Q: This site mixes oily leucine and phenylalanine side chains with charged lysines, arginine and glutamates. How can a binder cover the former while satisfying the latter? The target is an HPr family phosphocarrier protein, and the binder is a nanobody.

Target: MASKTVTIQNPHGIHVRPAMLIVKATQGYSGTITVCRPGETEINLNSALALMALALRLGDTVTVCVNGPDEKQKCNEISELIASKFDFPDT

Starting nanobody: EVQLQASGGGLVQAGGSLRLSCAASRSISNFLFLGWYRQAPGKQRELVASIIFNGNINYPDSVKGRFAISRDNAENTVYLQMNSLKPEDTAVYYCNTIDSNFLDFWGQGTQVTVSS

Here is the predicted structure of the unmutated complex.
């Protein structure tokens, strides 16, 4: 098991758009990826609805836990993604 | 709206290689997700490769080390290089993108058949 705690840096938090992208990024991994607020129950990062229910906002902390193949590298990758800025200019 | 056209499939012997192409109708340089999925008869569609906007590339264990996703922004094309092909890789392969407005697009599939 690998874990890492990160701070949400997206100005509008983890709303539906970044939540869907984050969940899509976990596809293909054979292990388990979960997230939680400090002191709260983990949710599986395979559901955008579950991720949105955490209501993560700018400045919130969340812990990412990974159990499976290459879990340390995967944990770093998912943690970096969750802490990304997703607000993009219009195309 | 983005149109995606996948090509490059075909029949190949086990151990062989194929390169799939997915040509987009507009620039992909700012897309949030570029990926390839496959679906064999009677099975669920599964991810085989992806590139996320932050540069991370993902592969499931079943193809890691054998498949390589890449992109050519000048040609608006996403590629999947498939090496060391196995009969288990037989499937229809689909390209999928998410643009900068979070709109999801799918190409028509291209059949890959790997004979033993």
């Amino acid at each position: 098991m690998a874990s890492k705690t990160v701070t949400i840096q997206n100005p509008h938090g983890i709303h539906v758009r970044p939540a869907m992208l984050i969940v899509k990024a976990t596809q293909g991994y054979s292990g388990t990826i979960t997230v939680c607020r400090p002191g709260e129950t983990e949710i599986n990062l395979n559901s955008a609805l579950a991720l949105m229910a955490l209501a993560l906002r700018l400045g919130d902390t969340v812990t990412v836990c990974v159990n499976g193949p290459d879990e340390k590298q995967k944990c770093n990758e998912i943690s970096e993604l969750i802490a990304s800025k997703f607000d993009f200019p219009d195309t | 709206e983005v149109q995606l056209q996948a090509s490059g499939g075909g029949l190949v012997q086990a151990g062989g290689s194929l390169r799939l192409s997915c040509a987009a109708s507009r620039s992909i340089s700012n897309f949030l997700f570029l990926g390839w999925y496959r679906q064999a008869p009677g099975k669920q569609r599964e991810l085989v490769a992806s590139i996320i906007f932050n540069g991370n590339i993902n592969y499931p264990d079943s193809v890691k080390g054998r498949f390589a996703i890449s992109r050519d922004n000048a040609e608006n094309t996403v590629y999947l290089q498939m090496n060391s092909l196995k009969p288990e890789d037989t499937a229809v392969y689909y390209c999928n993108t998410i643009d900068s407005n979070f709109l999801d697009f799918w190409g028509q599939g291209t059949q890959v058949t790997v004979s033993s």

A: Each substitution in the nanobody tests that balance against the parent sequence, the best design up to that point. The structures and the verdicts on binding are all computed, not measured. Numbering is sequential along each chain, not by antibody convention.

Q: Trial 1 is I52->D in CDR2, where isoleucine rests against target A25 and L81. What happens?

A: Predicted affinity decreases sharply. No reliable binding arrangement emerges, probably because a charged group is costly to bury against these nonpolar residues.

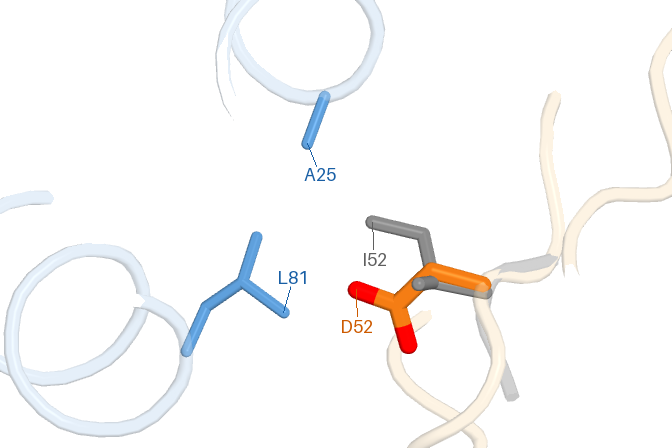
I52->D laid onto the parent's pose near A25 and L81, with the old side chain gray, the new one orange and target residues blue. Dashes in these pictures mark polar contacts in a single prediction; a bond that most other predictions lack is treated as absent in the text.

Q: And N30->G/F53->S? In CDR1, N30 grazes target T91; in CDR2, F53 lies against target L21, L81 and F86.

A: The pair is computed to be strongly unfavorable. Neither new residue keeps a steady contact. Losing the ring's hydrophobic cover is a plausible cause, but the substitutions are not separated.

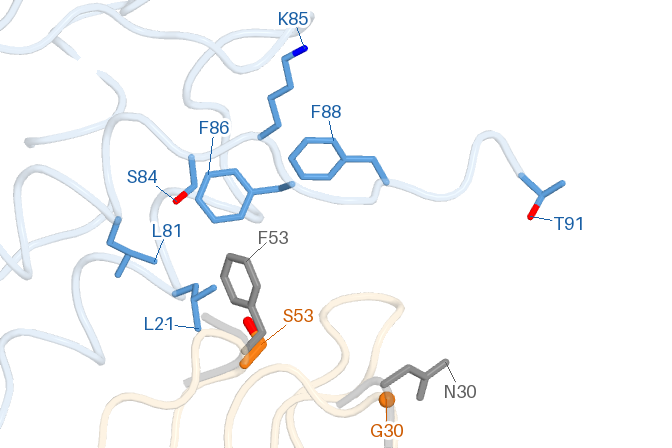
N30->G/F53->S, with target L21, L81, F86 and T91.

Q: What about F102->H in CDR3, where phenylalanine touches target R17, L21 and F88?

A: This is expected to enhance affinity, and H102 joins the parent sequence. Histidine keeps the R17 contact and hydrogen bonds to the target's F86 backbone, which likely outweighs the lost nonpolar packing.

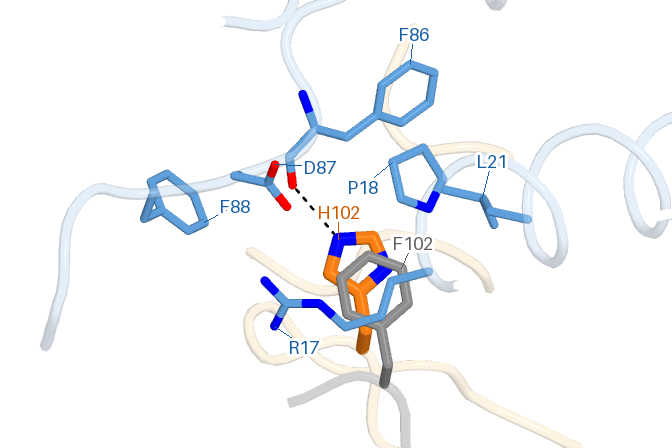
F102->H, with target R17, L21, F86 and F88.

Q: Trial 4 is I57->T/H102->Y. I57 in CDR2 has no steady target contact, while H102 has those just described.

A: Predicted affinity increases, and both are carried forward. Y102 keeps the F86 backbone bond and packs against target R17 and L21; T57 stays off the interface. Binder N58 gains bonds to the backbone of target A25 and Q27, and the binder's N101 backbone bonds to R17. Tyrosine plausibly combines packing with hydrogen bonding, though T57 may contribute indirectly.

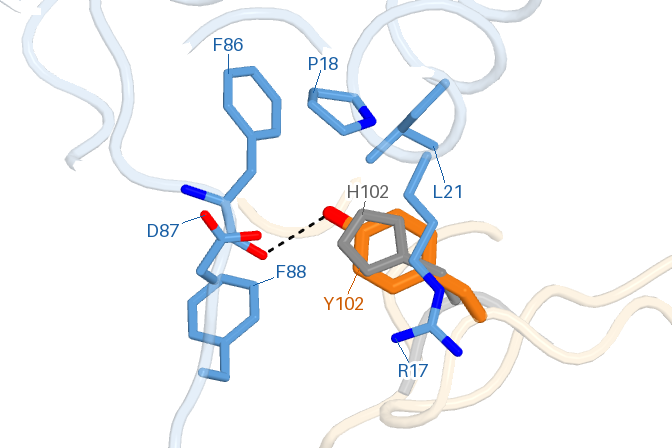
H102->Y, with target R17, L21 and F86.

Q: How does F53->I fare? The ring now contacts target L21, L81, S84 and F86.

A: It is expected to reduce affinity greatly, and the complex cannot be modelled with confidence. Hydrophobicity alone seems insufficient: branched isoleucine may not fill the space a flat ring does.

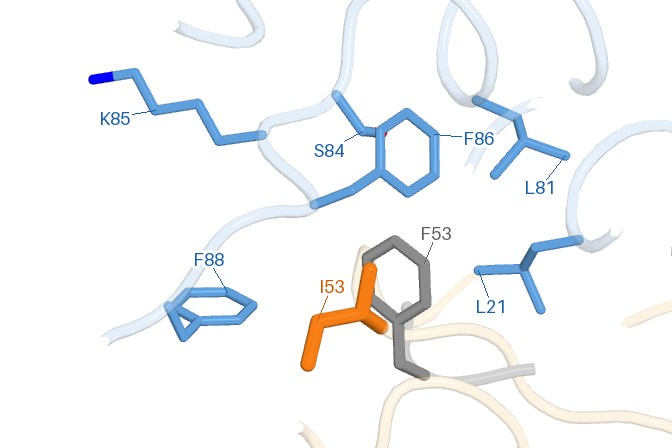
F53->I, with target L21, L81, S84 and F86.

Q: S100 in CDR3 sits against target T91. What does S100->E do?

A: The change is computed to be highly unfavorable, with no dependable pose. Extra length or charge may be unwelcome, but that small contact does not explain the loss.

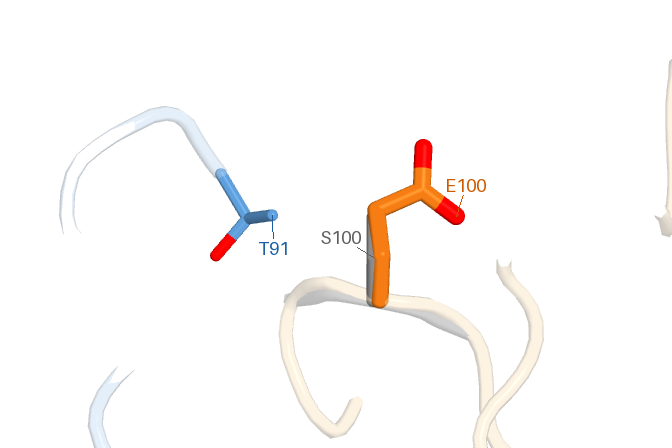
S100->E laid onto the parent's pose beside target T91.

Q: Y102->F removes the hydroxyl from a residue that touches target R17 and L21 and bonds to the F86 backbone. The result?

A: A large decrease in predicted affinity. Phenylalanine packs against target R17, P18, L21 and F86, but the F86 hydrogen bond disappears, as does binder N101's bond to R17. Since histidine and tyrosine both outdo phenylalanine, this position appears to need a hydrogen bond donor.

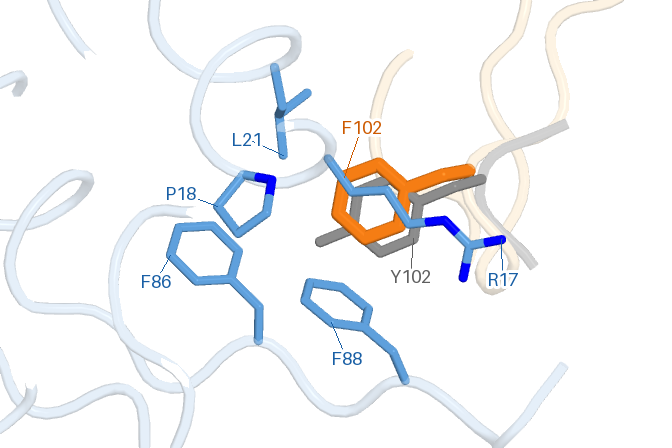
Y102->F, with target R17, P18, L21 and F86.

Q: Trial 8 is L32->W in CDR1, where leucine meets target L21 and F88.

A: It is computed to be favorable, so the parent sequence takes W32. Tryptophan packs against target L21 and F86, and its broad ring probably covers that oily patch better. The gain comes despite losing binder contacts from I52 to A25, N101 to R17 and Y102 to L21.

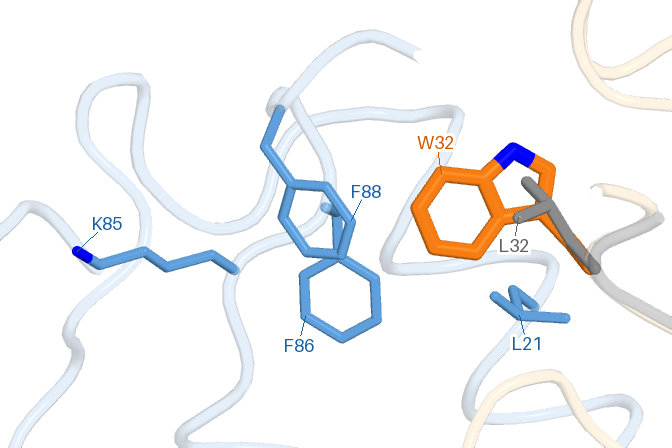
L32->W, with target L21, F86 and F88.

Q: Its neighbor F33 lies against target K24. What follows from F33->V?

A: Predicted affinity decreases steeply. Valine only brushes target L21 and K24. Binder Y102 regains L21, but N96 loses its bond to K24 and N58 its bond to the Q27 backbone. The ring likely supports the lysine's hydrocarbon stem and steadies nearby bonds.

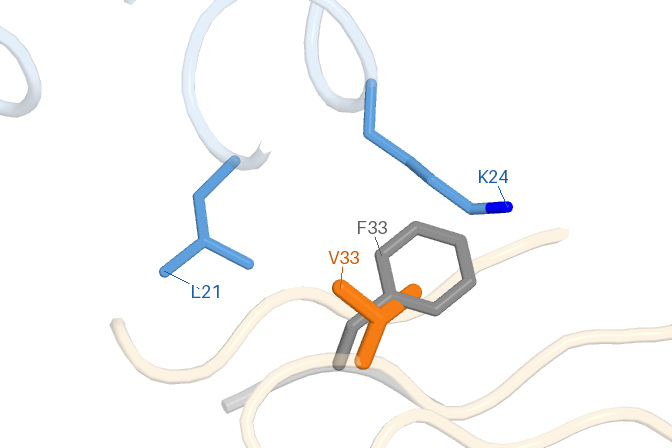
F33->V, with target L21 and K24.

Q: What if F53->W puts a larger ring against target L21, L81, S84 and F86?

A: That is expected to reduce affinity substantially. Tryptophan contacts target S84, F88 and P89, leaving L21, L81 and F86. It seems too bulky to sit where phenylalanine does.

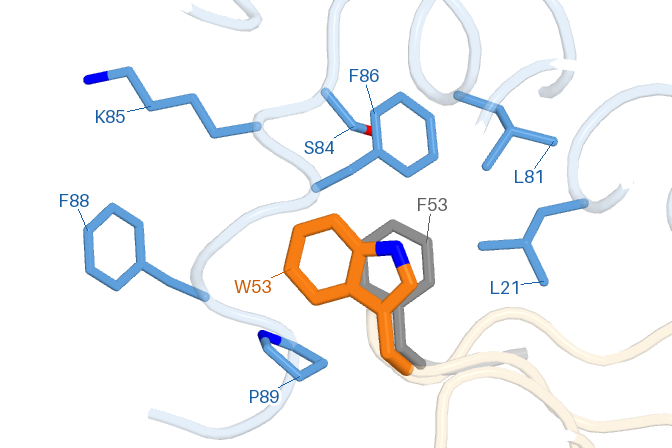
F53->W, with target L21, L81, S84, F86, F88 and P89.

Q: And N56->W in CDR2, where asparagine touches target E77?

A: It is computed to be unfavorable. Tryptophan also rests on E77, and binder Y102 regains target L21. A big hydrophobic ring may suit a glutamate poorly, though the contacts give no clear cause.

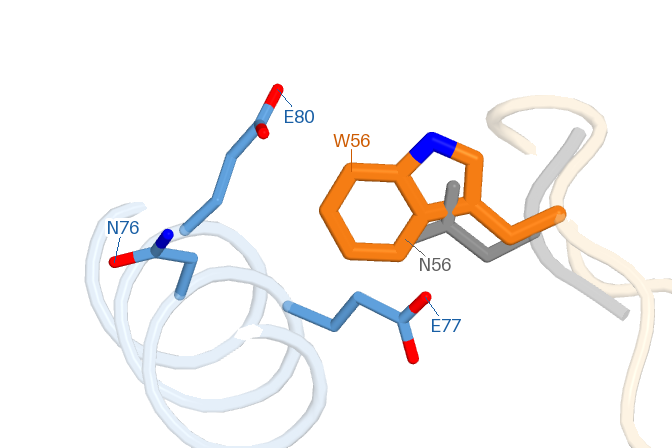
N56->W, with target N76, E77 and E80.

Q: Trial 12 is F53->E, replacing the ring against target L21, L81, S84 and F86 with an acid.

A: Predicted affinity decreases drastically, and no convincing pose is found. A carboxylate would probably shed water here without finding a charged partner.

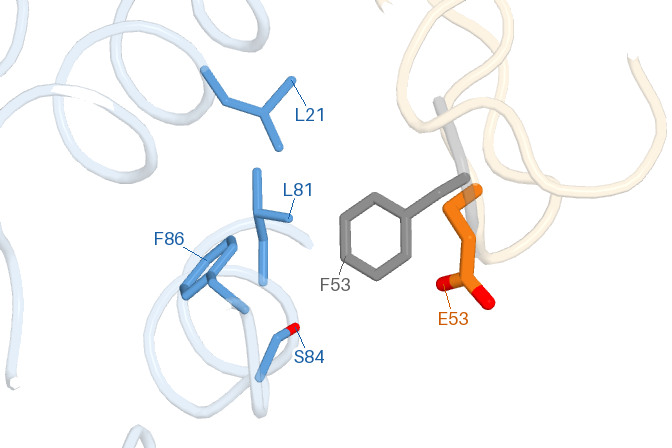
F53->E, with target L21, L81, S84 and F86.

Q: How about N30->Y/N96->W? N30 now has no steady contact, and N96 in CDR3 hydrogen bonds to target K24.

A: Together they are expected to reduce affinity considerably. Y30 skims target F88, and W96 packs against K24 without the bond. Binder F33 and I98 gain nonpolar contacts, but Y37 loses its K24 bond and F53 leaves L21. Depriving the lysine of polar partners may be responsible, though neither substitution is isolated.

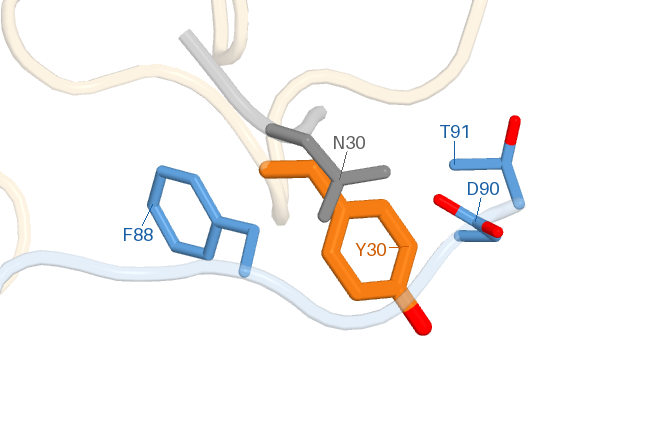
N30->Y, with target F88, D90 and T91.

Q: With F33->N, an amide replaces the ring on target K24. What is predicted?

A: The substitution is computed to be very unfavorable. Asparagine still touches K24, so the contacts alone do not explain this; a small polar group presumably shields the lysine's stem less well.

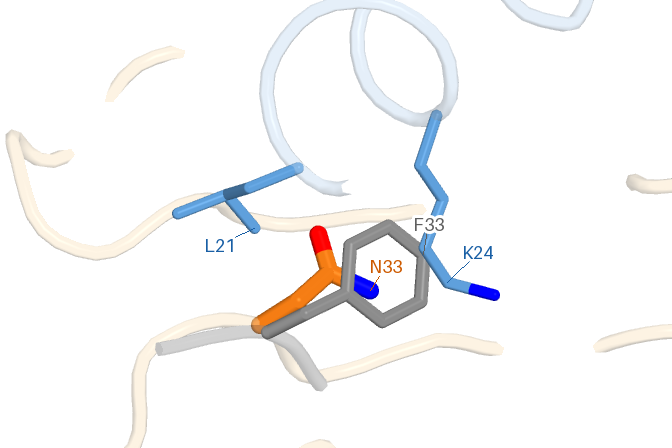
F33->N, with target L21 and K24.

Q: Trial 15 is I52->L/N96->R. I52 touches target L81, and N96 bonds to target K24.

A: Predicted affinity decreases heavily, with no trustworthy pose. Arginine could repel K24, or leucine's different branching could disturb packing; the pair cannot tell us which.

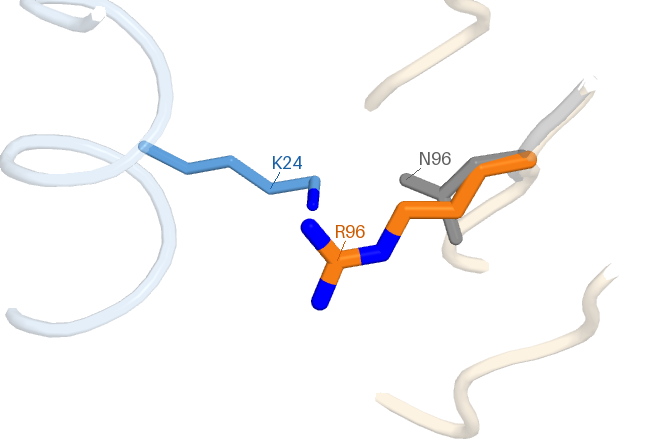
N96->R laid onto the parent's pose beside target K24.

Q: D104 in CDR3 makes only glancing contact with target K24. What does D104->R bring?

A: It is expected to reduce affinity sharply, and the binding arrangement becomes uncertain. Reversing the charge likely turns attraction to the lysine into repulsion.

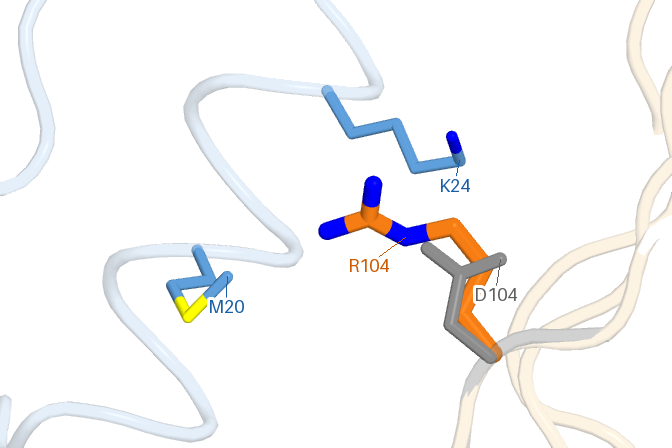
D104->R laid onto the parent's pose near target M20 and K24.

Q: Consider F53->Y/N56->S, with F53 against target L21, L81, S84 and F86, and N56 against target E77.

A: The combination is computed to be strongly unfavorable. Y53 keeps L81 and bonds to S84, S56 bonds to E77, and binder N54 bonds to target E80. Position 53 loses L21 and F86, however, even as Y102 regains L21. The new bonds may not repay that lost packing, although either substitution could be responsible.

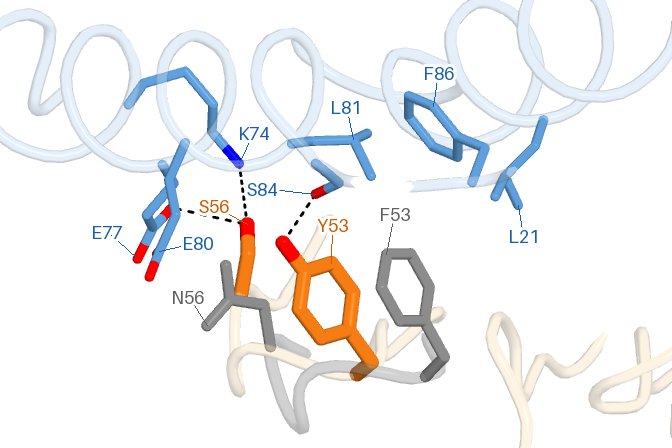
F53->Y/N56->S, with target L21, E77, E80, L81, S84 and F86.

Q: And F33->L, setting an aliphatic side chain where the ring meets target K24?

A: Predicted affinity decreases, though less than with valine or asparagine. Leucine contacts target L21 and K24, binder Y102 regains L21, and D104 forms a salt bridge with K24. Hydrophobic bulk seems to replace the ring only partly.

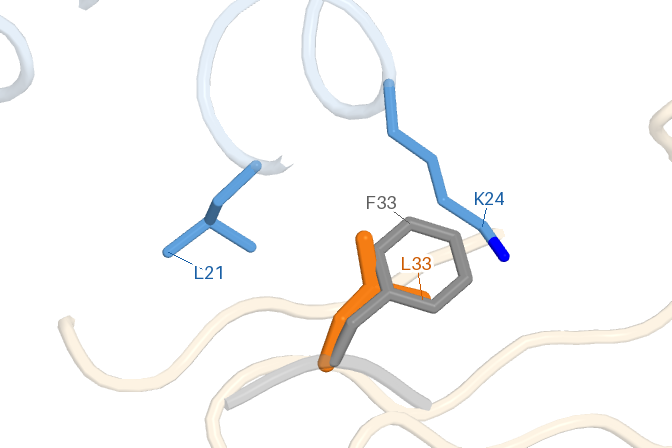
F33->L, with target L21 and K24.

Q: Which design comes out best?

A: The one from trial 8, carrying L32->W/I57->T/F102->Y. Its interface is modelled confidently, and its predicted affinity is far above that of the starting nanobody.

Final nanobody: EVQLQASGGGLVQAGGSLRLSCAASRSISNFWFLGWYRQAPGKQRELVASIIFNGNTNYPDSVKGRFAISRDNAENTVYLQMNSLKPEDTAVYYCNTIDSNYLDFWGQGTQVTVSS

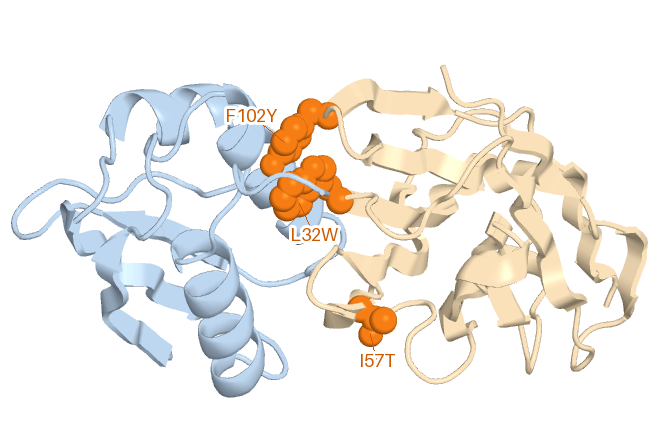
The whole final complex, with the target pale blue, the binder pale orange and side chains that differ from the start as orange spheres.

Q: What does this target want from a binder?

A: The predictions favor well-fitted hydrophobic cover over target L21, L81 and F86: tryptophan at binder position 32, isoleucine at 52 and phenylalanine at 53. Position 102 does best with a ring that can donate a hydrogen bond to the target's F86 backbone, with tyrosine in the best design.

Target K24 appears to want its stem covered by binder F33 and I98, and its charged tip met by Y37 and N96, with acidic D104 nearby. Further polar contacts link binder N58 to target A25, Q27 and K74, D61 to S30, and K64 to D70, although those binder positions are not varied.

The predictions disfavor acids at binder positions 52, 53 and 100, positive charge near target K24, tryptophan at 56, smaller side chains at 33, and every tested replacement of F53. Added contacts do not guarantee higher predicted affinity when they displace a well-fitted ring.